The target is a TfoX N-terminal domain-containing protein from Nitrosomonadales. The site considered here is a mostly helical surface, and the binder is a nanobody.

Target sequence: MSSTHNEFVDYVVGLMADWAAVSARRMFGGYGLYREGLMFALVADDELFFKTDAGNVTHFERAGSRPFVYQSQTRTVQMSYWSAPESSLESPAEMSAWCQSAYGAALRALAAKAGKPAKGKHK

Starting nanobody: QLQLVESGGGLVQAGGSMRLSCAASRNTRRQVVGWHRQAPGKQRELVAKIFYISTDYADSVKGRFTISRDNTKNTVYLQMNSLKVEDTAVYYCAARKVARDESYWGQGTQVTVSS

The two are predicted to dock like this:
Amino acid sequence: MSSTHNEFVDYVVGLMADWAAVSARRMFGGYGLYREGLMFALVADDELFFKTDAGNVTHFERAGSRPFVYQSQTRTVQMSYWSAPESSLESPAEMSAWCQSAYGAALRALAAKAGKPAKGKHK
Amino acid sequence: QLQLVESGGGLVQAGGSMRLSCAASRNTRRQVVGWHRQAPGKQRELVAKIFYISTDYADSVKGRFTISRDNTKNTVYLQMNSLKVEDTAVYYCAARKVARDESYWGQGTQVTVSS
């Protein structure tokens, strides 16, 4: 288990250990969280966000979560990540369930990218 | 502005028990909350801390003290069992963000353990 020297990230990765070996990688503005090389969550400003798609986002909405929004001076981008329900940070079992949901969304995104047809036009 | 108010201190016989409460004016879910104590003539020392469900204790209190949190009441507790005369101190509640020094302190509550 690697330490990131961020107390919150270390706590979260430790809580996820019952579900999977999770690694954290520093990135712009925070940390990406990976299982087997696939990013399924991120931490920004000591807050955890999970990967979402059409298949799981309603569950996050019903839990009272909100989308991760990146703002710059020139644009606002809503990422397909939603905040972790606070109860997940207090329960390894709940954390595992939300991680599995997010990982599922990440796998679906990976599969969709792999299935895209090659561009058939001049480049 | 986060405000912390301790209560529950007082006089207790050695071997007895006491529960301290730290009521916060706001949600402390994202903060490390700790109990510190200062005996006369000694430096303030961390006794116990809690961050979500993670707890940590000074060696001198392990097995006797338990820190817990009730987020619905914005309150952190310190259950002190098998009290000893050397546990006599002013007990302070403190809070900090991750990787920061404690930013908020209560005024303290006196715990006196008589032999």
């Amino acid at each position: 288990m690697s330490s990131t020297h961020n107390e919150f990230v270390d706590y979260v990765v430790g809580l996820m250990a019952d579900w999977a070996a999770v690694s954290a990688r520093r990135m712009f503005g925070g940390y990406g969280l990976y299982r087997e090389g696939l990013m399924f969550a991120l931490v920004a400003d000591d807050e955890l966000f999970f990967k979402t798609d059409a298949g799981n986002v309603t569950h996050f909405e019903r839990a009272g979560s909100r989308p991760f929004v990146y703002q710059s001076q020139t644009r606002t981008v809503q990422m397909s990540y939603w905040s972790a329900p606070e109860s997940s940070l207090e329960s390894p079992a709940e954390m595992s369930a939300w991680c599995q949901s997010a990982y599922g969304a990440a796998l679906r995104a990976l599969a969709a990218k792999a299935g895209k047809p090659a561009k058939g036009k001049h480049k | 502005q986060l405000q912390l108010v301790e209560s529950g201190g007082g006089l207790v016989q050695a071997g007895g028990s006491m529960r301290l409460s730290c009521a916060a004016s706001r949600n402390t879910r994202r903060q490390v909350v700790g109990w510190h104590r200062q005996a006369p003539g000694k430096q303030r020392e961390l006794v116990a801390k809690i961050f979500y469900i993670s707890t940590d204790y000074a060696d001198s209190v392990k097995g006797r003290f338990t820190i817990s949190r009730d987020n619905t009441k914005n309150t952190v507790y310190l259950q002190m069992n098998s009290l000893k005369v050397e546990d006599t101190a002013v007990y302070y509640c403190a809070a900090r963000k991750v990787a920061r020094d404690e930013s908020y302190w209560g005024q303290g509550t006196q715990v006196t353990v008589s032999s």

All structures and effects described here are predictions of a structural model, plausible but unverified by experiment. Numbering runs sequentially along each chain and follows no antibody scheme.

The target's helices contribute Phe8, Tyr11, Leu15, Leu89 and Pro92 to the site, along with the acidic Glu7, Glu86 and Glu90. Loops add His5, Asn6 and Asp46, and a strand adds Glu47. Each design is made from the best one so far, called the current lead, and compared with it. The starting nanobody is the first lead.

In design 1, Arg30→Tyr makes the predicted interaction much weaker than the current lead's. Binder Arg30, in the CDR1 loop, forms a salt bridge with target Glu86. Tyrosine has no positive charge to offer this carboxylate, which probably explains the loss. The variant cannot be placed reliably on the target, so its contacts are unknown.

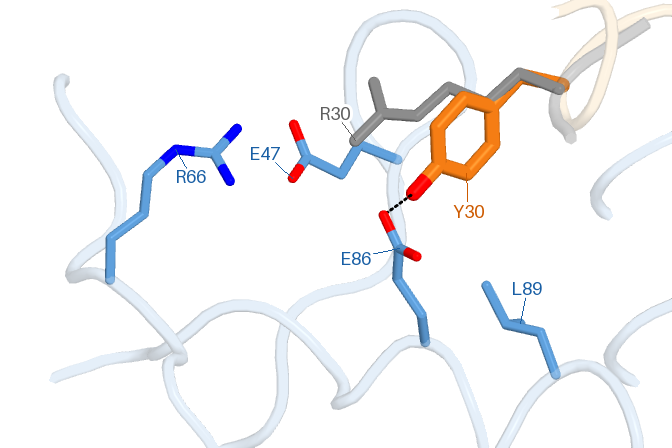
Arg30→Tyr is shown with the old side chain in gray, the new one in orange, and target Glu47, Arg66, Glu86 and Leu89 in blue. Throughout, dashed lines are the polar contacts of just the one model drawn; the text goes by what most predictions agree on, which may be fewer bonds.

With Phe51→Asp/Arg96→Tyr, design 2 is expected to grip the target far worse. In the lead, Phe51 of CDR2 rests against target Phe8 and Tyr11, while Arg96 of CDR3 pairs with target Glu7. The substitutions put a charge beside aromatic rings and remove a salt bridge. Either could be costly, and no dependable bound structure emerges.

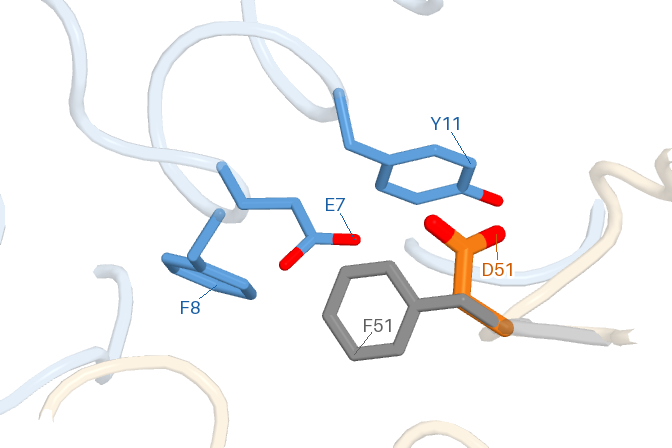
Phe51→Asp is shown near target Glu7, Phe8 and Tyr11, with the variant laid onto the earlier design's pose.

The predicted effect of Ile53→Gly, in design 3, is much weaker binding. Binder Ile53 in CDR2 hydrogen-bonds through its backbone to target Tyr11 and nestles among Tyr11, Leu15, Glu90 and Pro92. Glycine has no side chain to fill this largely nonpolar space, and its flexibility may also loosen the loop. The model finds no convincing way to seat the variant.

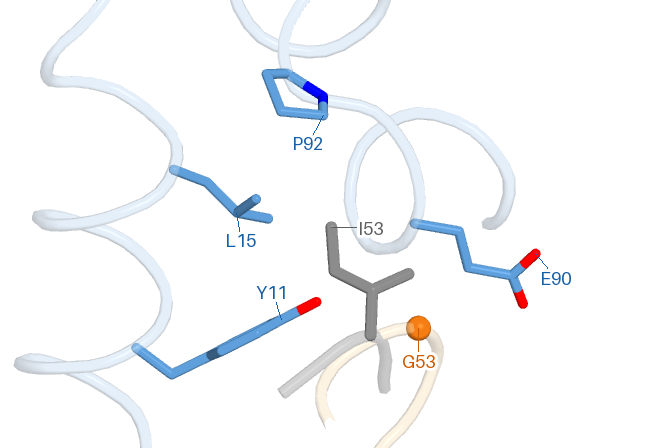
Ile53→Gly is shown with target Tyr11, Leu15, Glu90 and Pro92.

After Phe51→Tyr, the modelled complex of design 4 stays about as strong as before. Tyrosine meets target Phe8 and Tyr11 as phenylalanine does, although binder Val98 loses touch with Phe8. The shared ring appears to do the work, with no net benefit from the hydroxyl. The lead keeps Phe51.

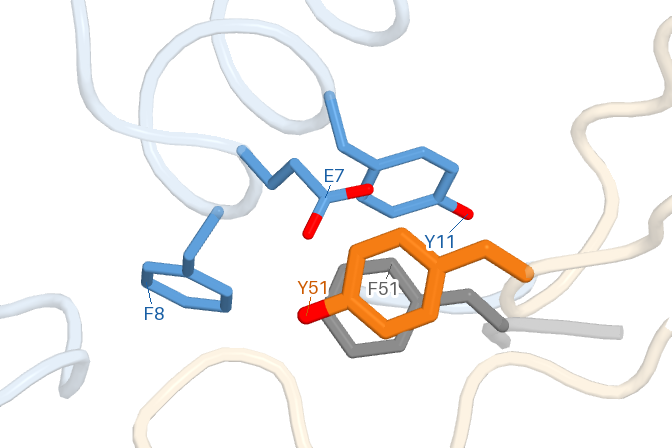
Phe51→Tyr is shown beside target Glu7, Phe8 and Tyr11.

Relative to the current lead, Ser54→Gly makes the predicted interaction of design 5 stronger. This CDR2 serine lies against target Tyr11, which glycine only grazes. Elsewhere, however, binder Tyr52 gains contact with target Glu86, and binder Val98 with target Asp46. A smaller, more flexible residue may let the nanobody settle more favorably. Design 5 becomes the current lead.

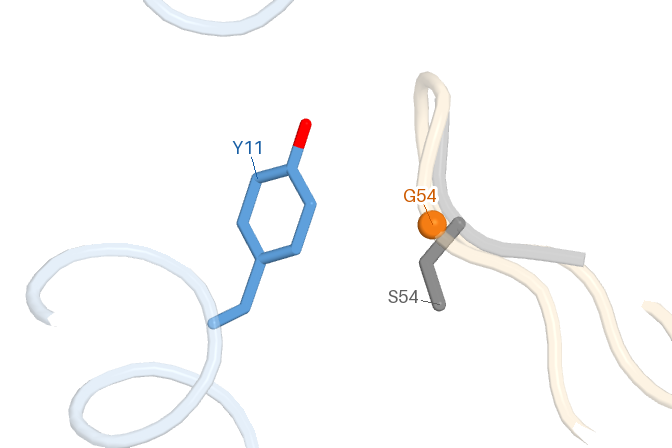
Ser54→Gly is shown next to target Tyr11.

With Arg96→Tyr, design 6 is predicted to hold the target far less well. The substitution removes the charge that pairs with target Glu7, and the binding geometry becomes uncertain. Here one substitution from design 2 does great harm by itself, suggesting that this salt bridge is a principal anchor.

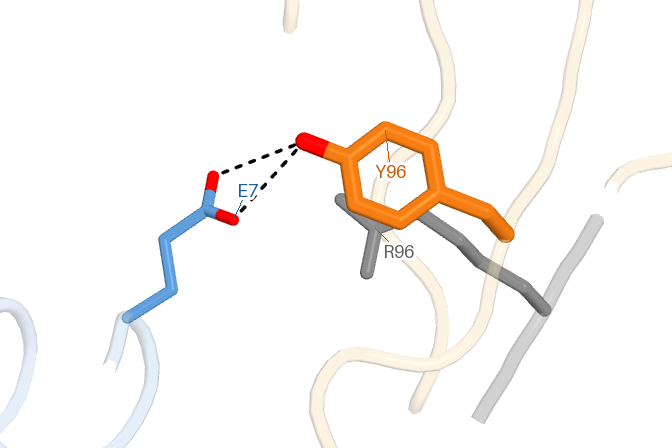
Arg96→Tyr is shown with target Glu7.

In design 7, the computed effect of Val98→Lys is weaker binding. Valine at this CDR3 position touches target Glu7, Phe8 and Asp46, whereas lysine merely brushes Asp46 and forms no salt bridge despite the nearby acids. Binder Tyr52 also loses its hydrogen bond and packing with target Glu86, and binder Ile53 parts from target Leu15. A long, charged chain seems a poor replacement for compact nonpolar packing.

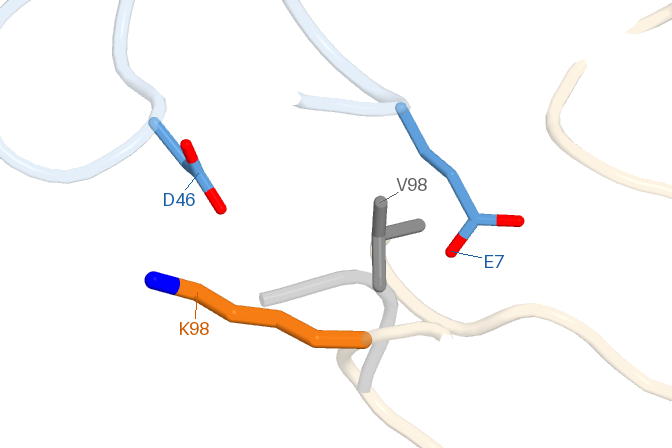
Val98→Lys is shown near target Glu7 and Asp46, with the old binder laid onto the new pose.

Owing to Val98→Asn, the modelled complex weakens in design 8. Asparagine likewise retains only a glancing contact with target Asp46. Binder Tyr52 picks up target Phe8 but again gives up its hold on Glu86. Because asparagine is close to valine in size, polarity is a more plausible common cause of these two losses than length.

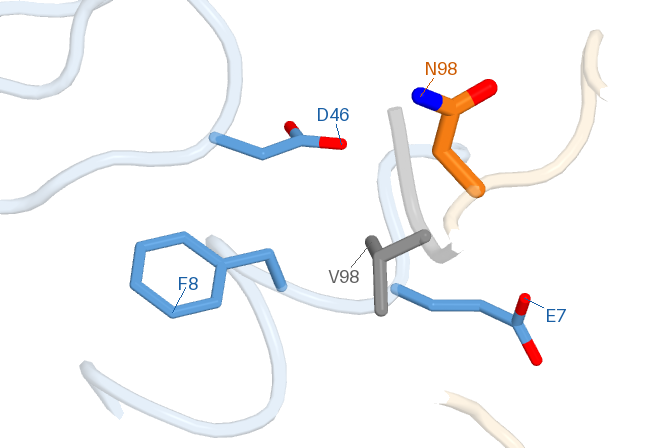
Val98→Asn is shown with target Glu7, Phe8 and Asp46.

Compared with the current lead, Lys49→Gln/Phe51→Leu makes the computed interaction much weaker in design 9. In the lead, Lys49 of CDR2 forms another salt bridge to target Glu7, which neutral glutamine cannot reproduce. Leucine remains nonpolar but lacks the flat ring that meets target Phe8 and Tyr11. The variant has no trustworthy placement, and the two effects cannot be separated.

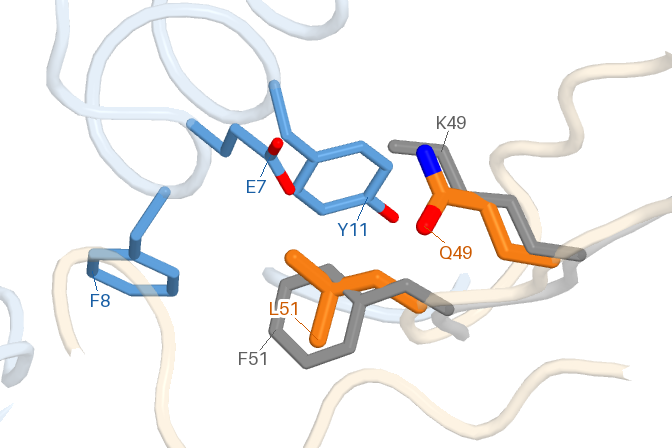
Lys49→Gln/Phe51→Leu is shown with target Glu7, Phe8 and Tyr11.

With Val98→Pro, design 10 is expected to grip the target better. Proline keeps valine's contacts with target Glu7 and Phe8 but drops Asp46, and binder Ile53 stops packing against target Tyr11. Contacts alone therefore do not explain the gain. Proline's compact, nonpolar ring restricts the backbone and may hold CDR3 in a suitable shape. This design, carrying Gly54 and Pro98, becomes the current lead.

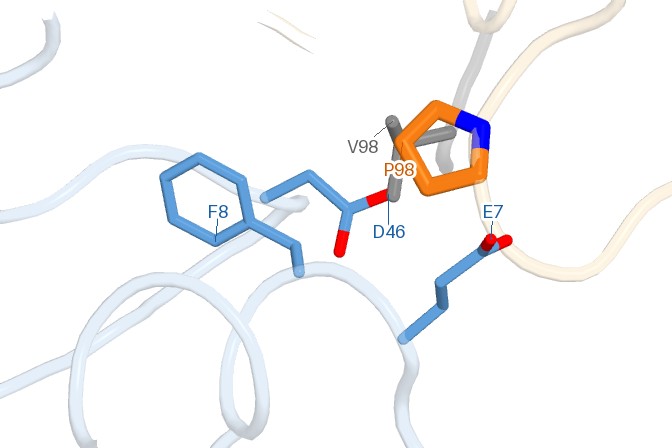
Val98→Pro is shown beside target Glu7, Phe8 and Asp46.

The predicted result of Phe51→Leu/Pro98→Val, in design 11, is much weaker binding. Leucine reaches target Tyr11 but not Phe8, while valine resumes its earlier contacts. Binder Ala99 loses its backbone hydrogen bond to target Glu7, although binder Tyr52 and Ile53 gain packing against Phe8 and Tyr11, respectively. Restoring valine alone would simply recreate design 5, so the size of the drop suggests that leucine has a cost of its own.

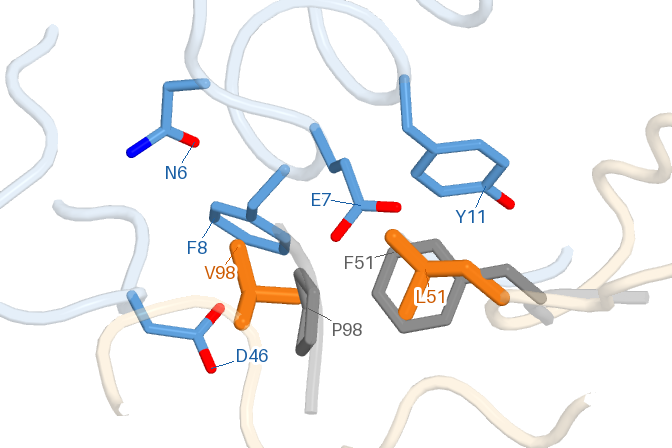
Phe51→Leu/Pro98→Val is shown with target Asn6, Glu7, Phe8, Tyr11 and Asp46.

Owing to Phe51→Trp/Gly54→Tyr, the predicted complex weakens greatly in design 12. Both binder positions lie near target Tyr11, with Phe51 pressed against it and Gly54 scarcely in contact. Enlarging both may crowd this region, but the model yields no reliable arrangement, and neither substitution can be singled out.

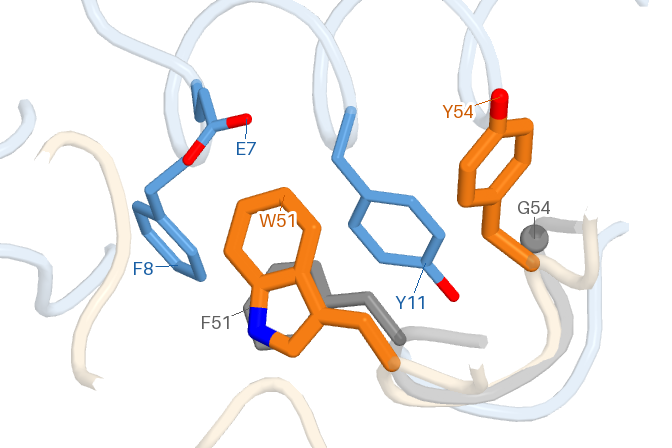
Phe51→Trp/Gly54→Tyr is shown near target Glu7, Phe8 and Tyr11.

In design 13, Val32→Ile/Ala99→Asn makes the predicted interaction stronger than the current lead's. Binder residue 32, in CDR1, only skims target Glu7 before and after. In CDR3, Asn99 preserves alanine's backbone hydrogen bond to Glu7, adds a bond to that residue's backbone, and both packs against and hydrogen-bonds to target Asn6. The amide's ability to donate and accept hydrogen bonds plausibly helps, though neither substitution is tested alone. Both pass into the new lead.

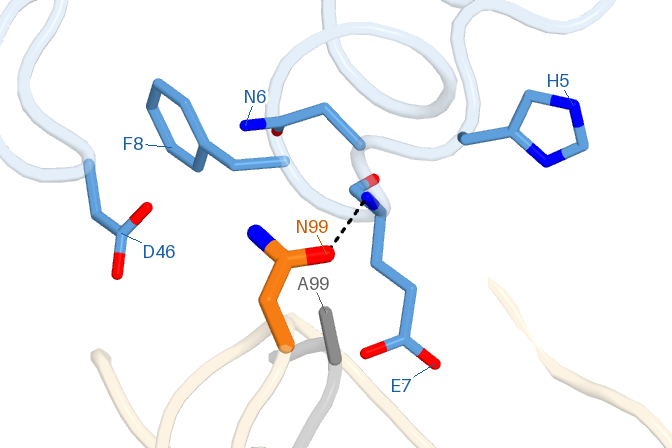
Ala99→Asn is shown with target His5, Asn6, Glu7, Phe8 and Asp46.

With Ile53→His, design 14 is predicted to grip the target less well. Histidine maintains the backbone hydrogen bond to target Tyr11 but loses isoleucine's contacts with Leu15, Glu90 and Pro92. Together with design 3, this suggests that the position needs a nonpolar side chain shaped to fit the patch.

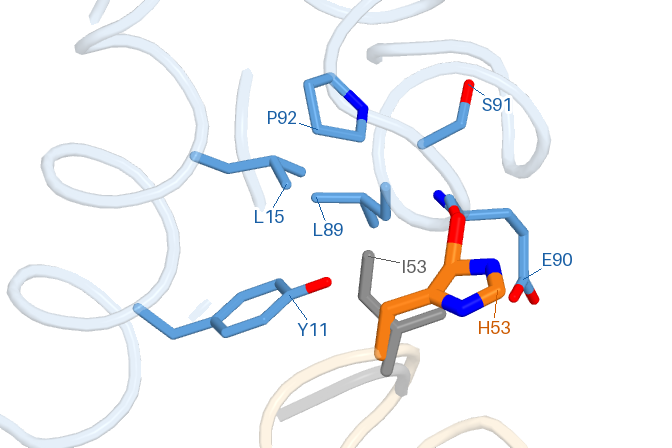
Ile53→His is shown among target Tyr11, Leu15, Leu89, Glu90, Ser91 and Pro92.

The expected effect of Lys97→Asn/Asn99→His, in design 15, is much weaker binding. Lys97 in CDR3 has no persistent partner on the target, and its replacement only just reaches Asp46. His99 packs and hydrogen-bonds with target Asp46 in place of Asn6 and Glu7. Binder Ile32 and Ile53 gain some packing, but Tyr52 loses its hydrogen bond to target Glu86. The exchange of partners may be unfavorable, although the substitution at 97 could also contribute.

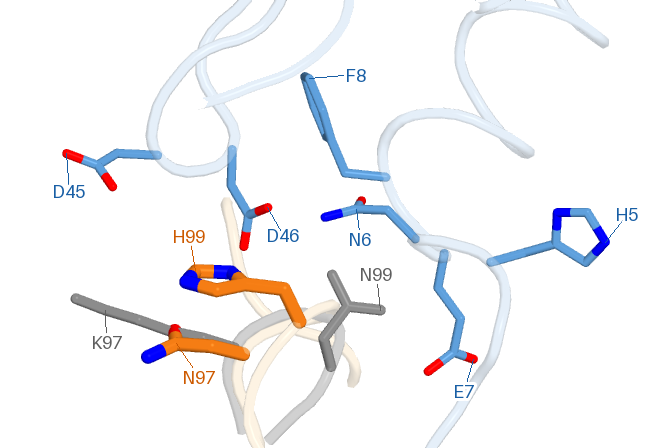
Lys97→Asn/Asn99→His is shown with target His5, Asn6, Glu7, Phe8, Asp45 and Asp46.

Owing to Phe51→Tyr/Asn99→Gly, the modelled complex weakens sharply in design 16. Glycine removes the amide that engages target Asn6 and Glu7 and may make CDR3 more mobile. Since Tyr51 is tolerated in design 4, glycine is the likelier cause. That comparison involves an earlier lead, however, and this variant's placement is too uncertain to show its contacts.

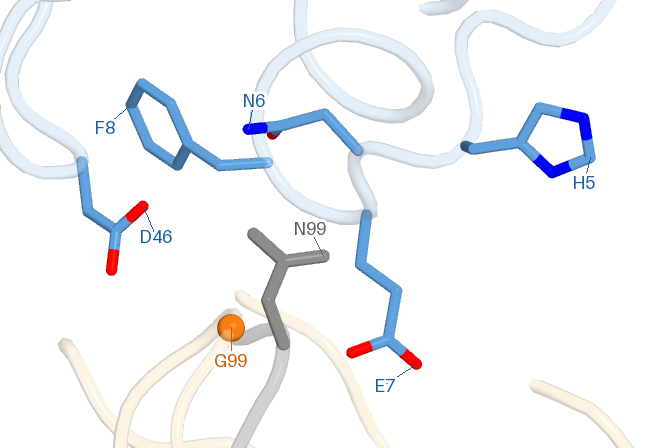
Asn99→Gly is shown near target His5, Asn6, Glu7, Phe8 and Asp46, with the variant laid onto the earlier design's pose.

Relative to the current lead, Asn99→Arg makes the predicted interaction weaker in design 17. Arginine keeps the packing against target Asn6 and the backbone hydrogen bond to Glu7, and it adds a salt bridge to Asp46. Binder Ile32, Tyr52 and Ile53 gain packing too. Yet asparagine's hydrogen bonds to Asn6 and to the Glu7 backbone disappear, and they seem to be worth more than these additions.

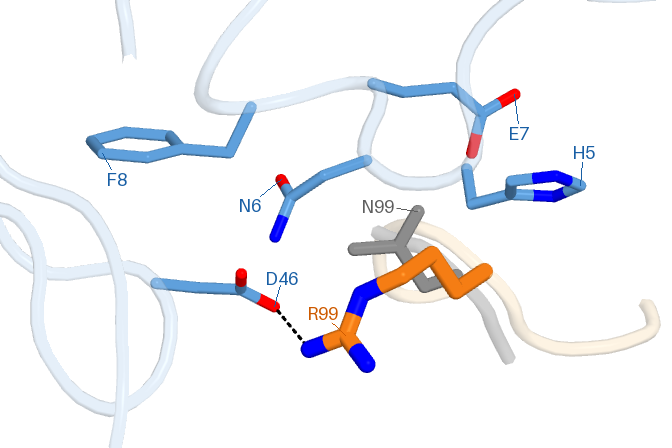
Asn99→Arg is shown with target His5, Asn6, Glu7, Phe8 and Asp46.

The best of the series is design 13, which carries Val32→Ile/Ser54→Gly/Val98→Pro/Ala99→Asn. It is predicted to bind far better than the starting nanobody, and its interface is modelled with confidence.

Final sequence: QLQLVESGGGLVQAGGSMRLSCAASRNTRRQIVGWHRQAPGKQRELVAKIFYIGTDYADSVKGRFTISRDNTKNTVYLQMNSLKVEDTAVYYCAARKPNRDESYWGQGTQVTVSS

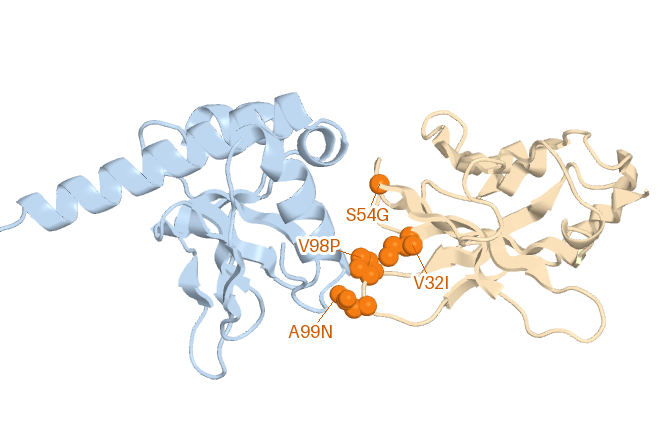
The whole final complex is shown with the target in pale blue, the binder in pale orange, and the side chains that differ from the start as orange spheres.

For this target, the predictions favor nonpolar packing flanked by partners for the glutamates. Binder Arg30 pairs with target Glu86, supported by packing from Arg29 and a hydrogen bond from Tyr52. Binder Lys49 and Arg96 pair with target Glu7, and framework Asn71 hydrogen-bonds to target Glu90. In CDR2, phenylalanine or tyrosine at 51 covers target Phe8 and Tyr11, Tyr52 lies against target Tyr11, Leu89 and Glu90, and isoleucine at 53 fits the patch around target Leu15 and Pro92. The favored binder also has glycine at 54, proline at 98 and a short, hydrogen-bonding asparagine at 99, the last accompanied by Ile32.

The predictions disfavor giving up the charge at binder position 30 or 96, removing the nonpolar side chain at 53, and placing polar residues at 98. Less directly, paired substitutions argue against a nonaromatic residue at 51 and against enlarging 51 and 54 together. At 99, they favor keeping the hydrogen bonds to target Asn6 and Glu7 over reaching for Asp46.